A helical minibinder for a plant Ty1/copia-type protein

The surface this binder covers is mostly helical: a patch of methionines, leucines and aromatic side chains, with lysines and a short loop along its edge. It belongs to a reverse transcriptase Ty1/copia-type domain-containing protein from Mesangiospermae, and the sequence used may be just one domain of it.

Target: MDTCKEASTPMGTSCYLDKDESGKGVNETMFRGMIGSLLYLTASRPDIMQSVCVCARYQANPKESHLTAVKRILKYLKGTSSFGL

Starting minibinder, 83 residues: MPSRFDREFLRRIVLRLMARLVALAEQSVEDDKELPEEMLEKMEEFVREAQKSDTATAVEIFIEFMELFMEFFEEFDDRRKNQ

Computed backbone of the complex, before any changes:
């Protein structure tokens, strides 16, 4: 299992995301749209790169737990919007 | 600053991504008329505001836009569950 250290993001627990096979699925197309957008944003906000990449692992079969993780990235970005520019 | 093309291209990319997500939301509303057009109108307003803004402000608007898109996304999934 991945034991990465994420001290630089609010998703310090993103290493604990898994496939969530019993979890409720969410719309793949919209989830992929969100992940694709966040991946481009990492060019100006490298601090979210690892968190976004972890969520991106689940684009093929995204679950509500993965959507919740994306929400946390967005809240982090909102609270730190002046840092990356 | 040296050729920091990513600042201008980041702005263009952010605007293109917002437009793409609005188009996705528009298609969902056309397919299911019970979805809230008010949220779509708000998304379109975010696009117009970002178009008038410098890169730093457009990125901030994009982050807020993504939160609104997430709310729309959740509403879309809720309606599918009830049908």

The binder's first helix lies along target T29, G33, S37, Y40 and S44. Its third helix covers the hydrophobic patch around target M30, M34, L67 and L74, and forms salt bridges with target E64, K71 and K78. All structures and binding effects here come from computation, and only experiments could confirm them. Each mutant is built on the best design so far, which I call the template.

The first mutant is F62→M/E74→P. In the template, F62 rests against target S37 and E74 pairs with target K71. The mutant ranks lower and has no reliable predicted pose. Proline probably disturbs the third helix as well as removing the charge, but its effect cannot be separated from the loss of the aromatic ring.

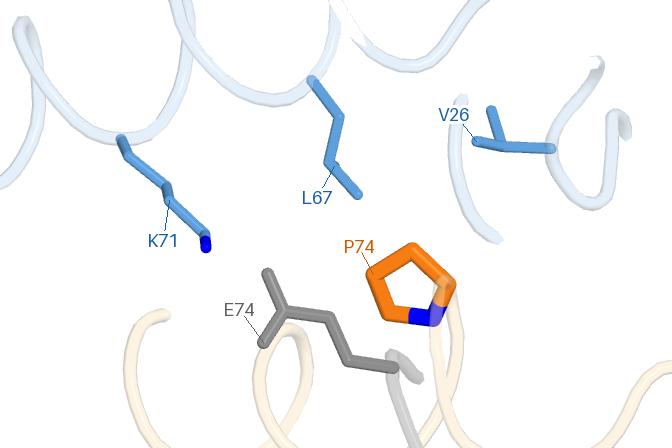
E74→P overlaid on the template's pose near target V26, L67 and K71, with the old side chain gray, the new one orange and target residues blue. In every panel, a dashed line is a polar contact in that particular model; only those that persist from model to model count as bonds in the text.

V59→R/M66→L changes a valine touching target L85 and a methionine lying against target M34, S37 and L74. The modelled interaction gets much stronger, and this becomes the template. L66 keeps the methionine's partners, while R59 reaches target L41. Binder F62 also picks up L41, and binder L10 gains packing and a backbone hydrogen bond with target Y40, although binder L17 and M70 lose target S37 and V70, respectively. Better seating around Y40 and L41 may explain the gain, and either mutation could be responsible.

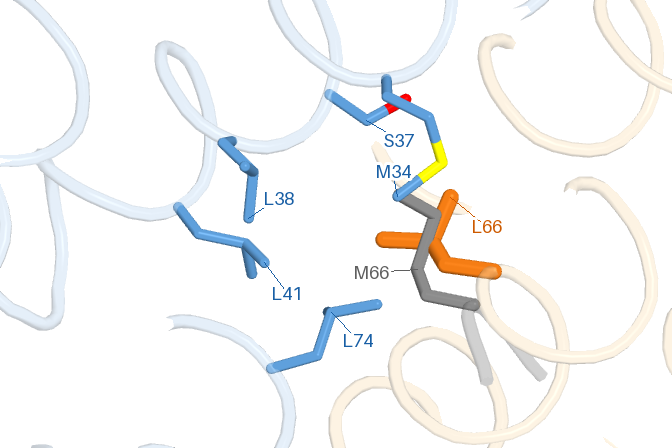
M66→L among target M34, S37, L38, L41 and L74.

In L21→G/E60→L, the leucine being replaced sits over target G33, and the glutamate only grazes target S81. This is expected to be a weaker binder. L60 does settle against S81, but G21 makes no lasting contact. Target G33 has no side chain, so the binder probably has to supply the bulk there, and glycine is also a poor helix former.

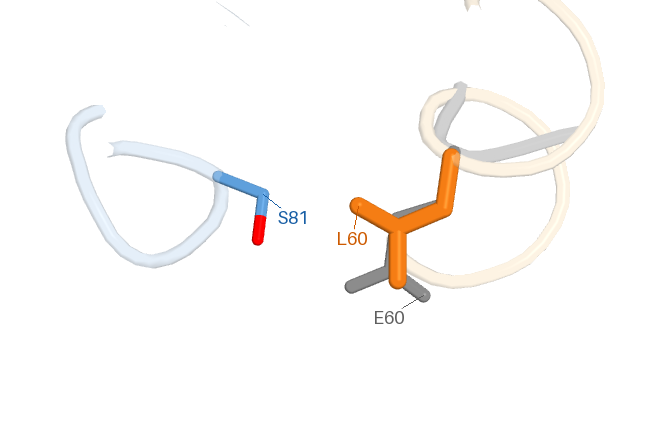
E60→L beside target S81.

E64→N removes a charge from a residue that, in this template, only brushes target K78. The ranking is essentially unchanged, so the template stays. N64 is just as marginal a partner for the lysine, and binder L10 loses its packing against target Y40. The charge at position 64 seems to contribute little.

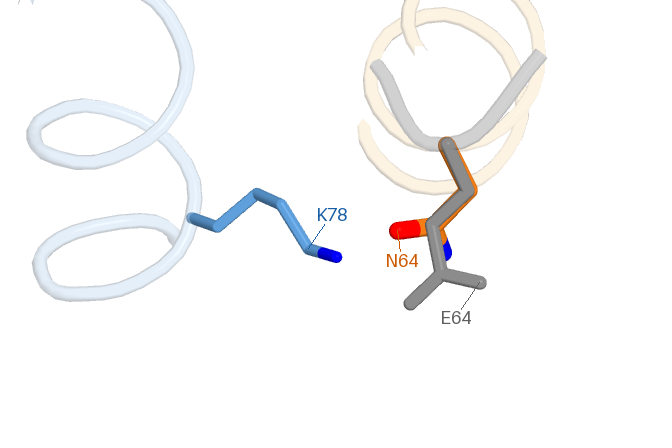
E64→N beside target K78.

Next, L17→F/L66→D alters both contacting helices, where L17 touches target Y40 and L66 meets target M34, S37 and L74. The modelled interaction weakens. The binder adopts a different pose, with F17 against S37 and D66 making no steady contact. A carboxylate is probably unwelcome on that largely nonpolar surface, though the larger residue at 17 could also move the binder.

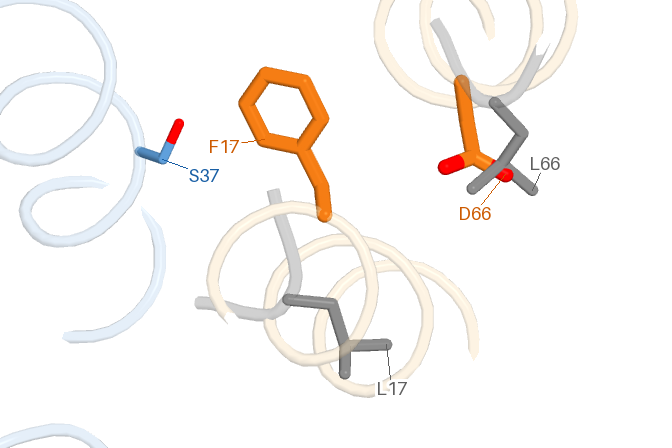
L66→D and L17→F with target S37, the old binder overlaid on the new pose.

F62→D replaces a ring that now spans target S37, Y40 and L41. This mutant ranks far lower, and no dependable pose emerges. Since the mutation stands alone, the loss belongs to position 62. A short, charged side chain presumably cannot cover the tyrosine and leucine as phenylalanine does, and would be costly to bury.

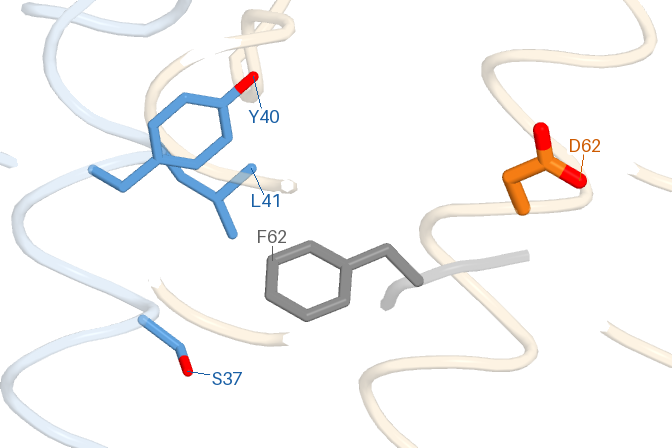
F62→D overlaid on the template's pose, with target S37, Y40 and L41.

F73→M exchanges another ring, this one against target N27 and M30, for a flexible chain. The mutant ranks higher and is carried forward. M73 keeps M30, gives up N27 and reaches target F31 and L67. Nearby, binder L24 and F72 gain target M30, while binder M70 trades that contact for target V70. Methionine can probably bend into this hydrophobic corner more easily than a rigid ring.

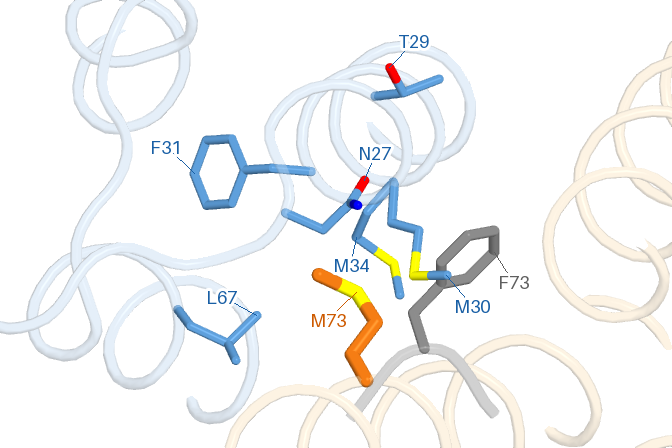
F73→M among target N27, M30, F31, M34 and L67.

With M70→W/K81→R, the starting points are a methionine surrounded by target M34, L67, V70, K71 and L74, and a lysine that touches target K24 and pairs with target E64. The result is expected to be a stronger binder, and it becomes the template. W70 retains the methionine's contacts and adds a hydrogen bond to the backbone of target L67. R81 keeps the lysine's partners, though its charge lies close to that of K24. Binder D77 gains a hydrogen bond to the backbone of target N27, while binder E74 loses its salt bridge to target K71. The indole, with its broad face and NH donor, is the more obvious explanation, but neither mutation is tested alone.

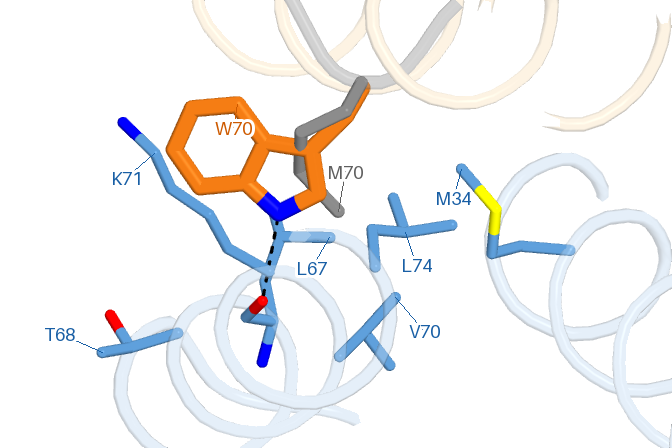
M70→W among target M34, L67, V70, K71 and L74.

M18→H/F76→Y combines a position that has no steady target contact with a ring lying on target N27 and M30. It ranks far below the template and cannot be placed reliably on the target. Histidine might upset the binder's own packing, or the added hydroxyl might fit poorly at the interface.

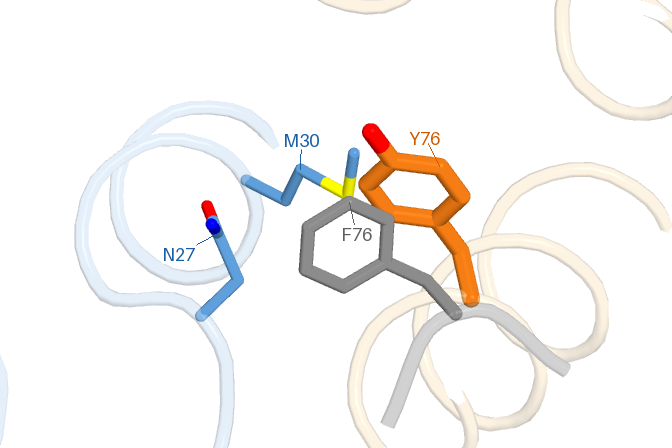
F76→Y overlaid on the template's pose beside target N27 and M30.

M18→H/V22→N changes two first-helix residues, neither in regular contact with the target. The modelled interaction gets much weaker, with no well-defined pose. Interface contacts do not explain this, but making two hydrophobic residues more polar could loosen the binder's fold.

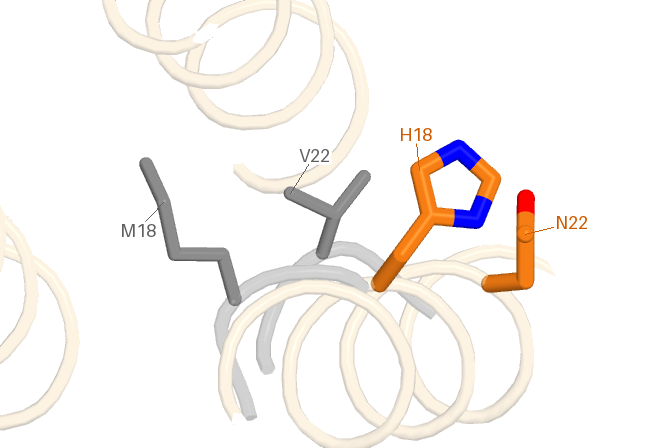
M18→H and V22→N overlaid on the template's pose, with no target residue close enough to draw.

On the third helix, I63→E/L66→F replaces an isoleucine touching target L77 and the leucine against target M34, S37 and L74. A much weaker binder is expected, and its placement is uncertain. Glutamate brings charge to a hydrophobic contact, and phenylalanine may be too bulky for a site that accepts leucine or methionine. Either could account for the loss.

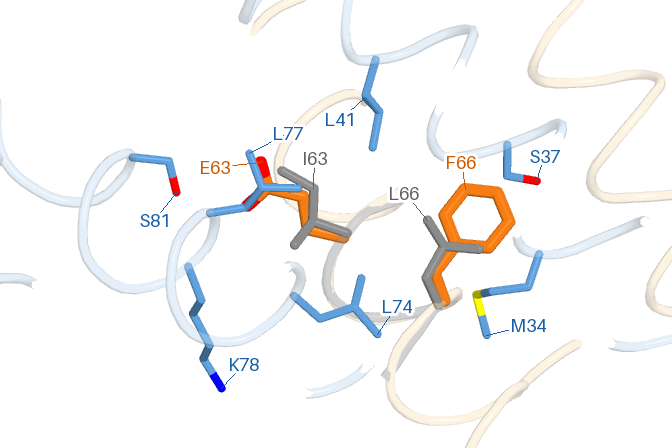
I63→E and L66→F overlaid on the template's pose, near target M34, S37, L74 and L77.

M18→H/F62→L takes the non-contacting methionine together with the ring over target S37, Y40 and L41. This pair ranks far lower and yields no trustworthy pose. Leucine may cover too little of that surface, but histidine at 18 has accompanied other large losses, so this does not show that position 62 must be aromatic.

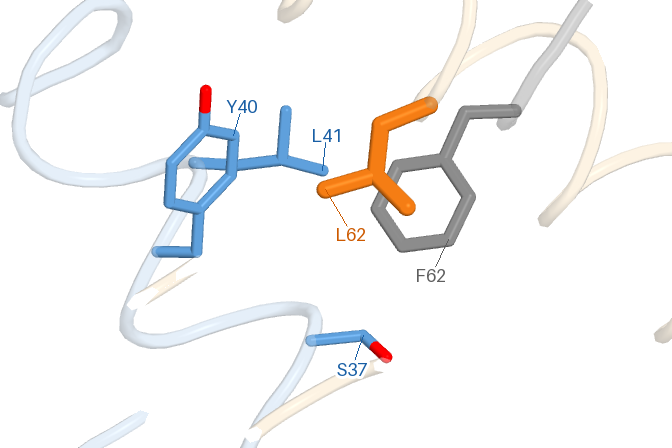
F62→L with target S37, Y40 and L41.

A23→L enlarges a first-helix residue that makes no persistent contact with the target. The modelled interaction becomes much weaker. L23 does not engage the target either, so the contacts offer no explanation. Perhaps the extra bulk interferes with how the binder's helices fit together.

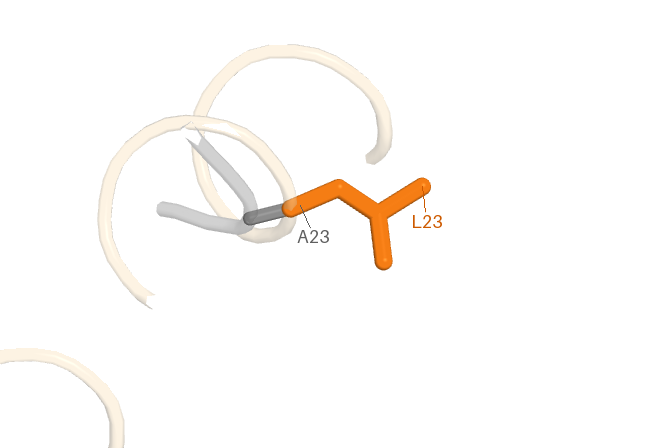
A23→L, with no target residue near enough to be shown.

E67→M replaces a glutamate that leans on target L74 and forms a salt bridge with target K78. The mutant ranks about level with the template and is not kept. M67 lies against both residues, which suggests that nonpolar contact with the lysine's long side chain can make up for the lost ion pair.

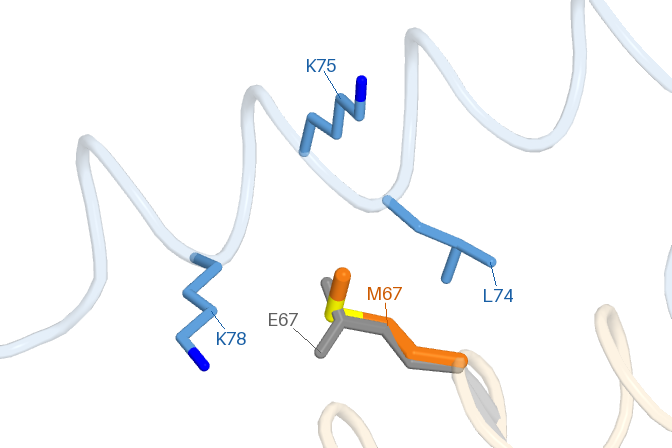
E67→M beside target L74, K75 and K78.

V22→N/E67→L changes that same glutamate, the partner of target L74 and K78, along with the non-contacting valine. This is expected to be a far weaker binder, and no pose is predicted with any assurance. Because position 67 tolerates methionine, I suspect the asparagine more, although branched leucine need not behave the same way.

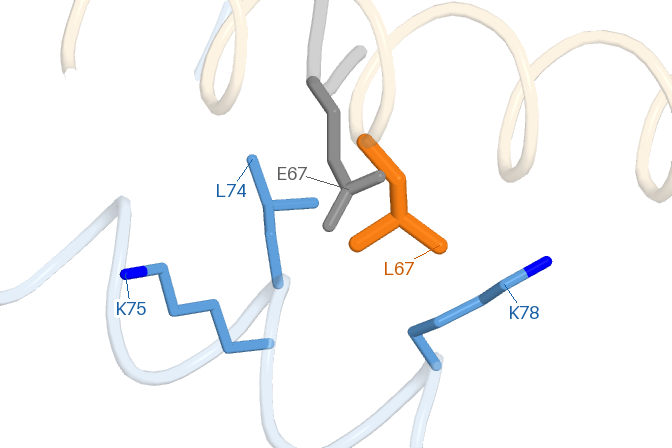
E67→L beside target L74, K75 and K78.

In A25→L/W70→G, the alanine has no steady target partner, whereas the tryptophan touches target M34, L67, V70, K71 and L74 and hydrogen bonds to the L67 backbone. The mutant ranks much lower. G70 only skims M34 and L67, and L25 hardly reaches target M30. The pose shifts, and binder L66, F72 and F76 lose target M34, M30 and N27, respectively. Removing the indole probably takes away an anchor for the third helix, though L25 may contribute.

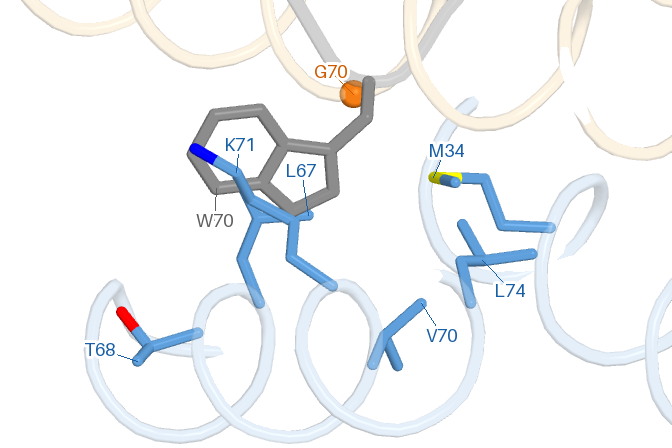
W70→G among target M34, L67, V70, K71 and L74.

V22→N alone puts an amide in place of the valine, which has no stable contact with the target. The modelled interaction is far weaker, and the pose is unresolved. This mutation is therefore enough to cause a loss like those of the two pairs containing it. The likeliest reason is that V22 supports the binder's hydrophobic core.

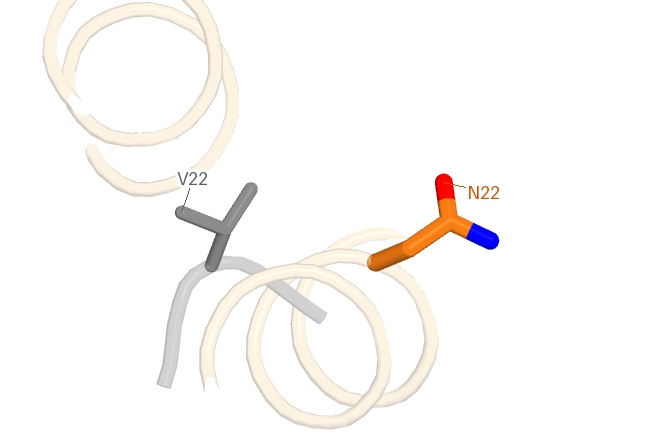
V22→N overlaid on the template's pose, with no target residue in drawing range.

M18→H/E67→L revisits the non-contacting methionine and the glutamate that meets target L74 and K78. It ranks far lower. L67 still touches both partners, but the first helix's contacts change: binder L10 loses its hydrogen bond to target Y40, and binder V14 and L17 come off that ring. Binder F9, R20 and E60 instead meet target Y40, T29 and S81, respectively. Every mutant with H18 fares much worse, which points to an indirect effect of the histidine on the first helix, although it is never tested alone.

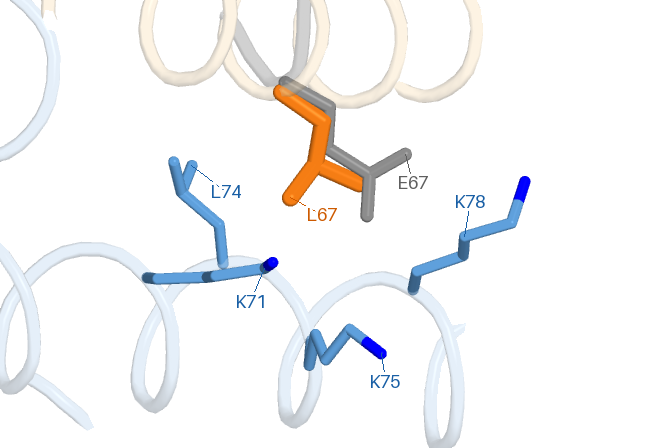
E67→L with target K71, L74, K75 and K78.

The best design overall carries V59→R/M66→L/M70→W/F73→M/K81→R. It ranks far higher than the start and has a confidently predicted interface.

Final design: MPSRFDREFLRRIVLRLMARLVALAEQSVEDDKELPEEMLEKMEEFVREAQKSDTATAREIFIEFLELFWEFMEEFDDRRRNQ

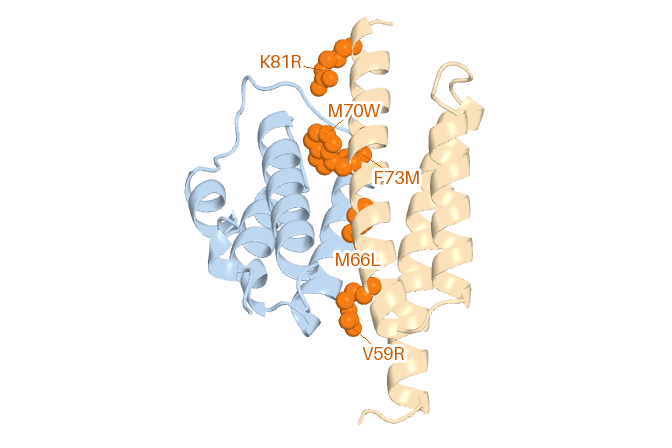
The final complex, with the target pale blue, the binder pale orange and side chains that differ from the start as orange spheres.

For this target, the predictions favor a continuous hydrophobic face on the binder's third helix. That means phenylalanine at 62 over target S37, Y40 and L41, a medium-sized nonpolar residue such as leucine at 66 against target M34 and L74, and flexible methionine at 73 reaching target F31 and L67. Position 70 suits a large side chain, with tryptophan also offering a hydrogen bond to the target backbone. On the first helix, binder L10, I13, V14 and L17 gather around target Y40, and binder L21 covers target G33.

At the edges, binder R59 hydrogen bonds to target S44 and binder R81 pairs with target E64, though neither one's benefit is isolated. The negative charges at binder positions 64 and 67 each appear replaceable. The predictions disfavor aspartate at 62 and, on the evidence of paired mutations, acids at 63 or 66, glycine at 21 or 70, and proline at 74. They also favor leaving binder V22, A23 and probably M18 alone: these make no steady target contact, but may hold the binding helices in place.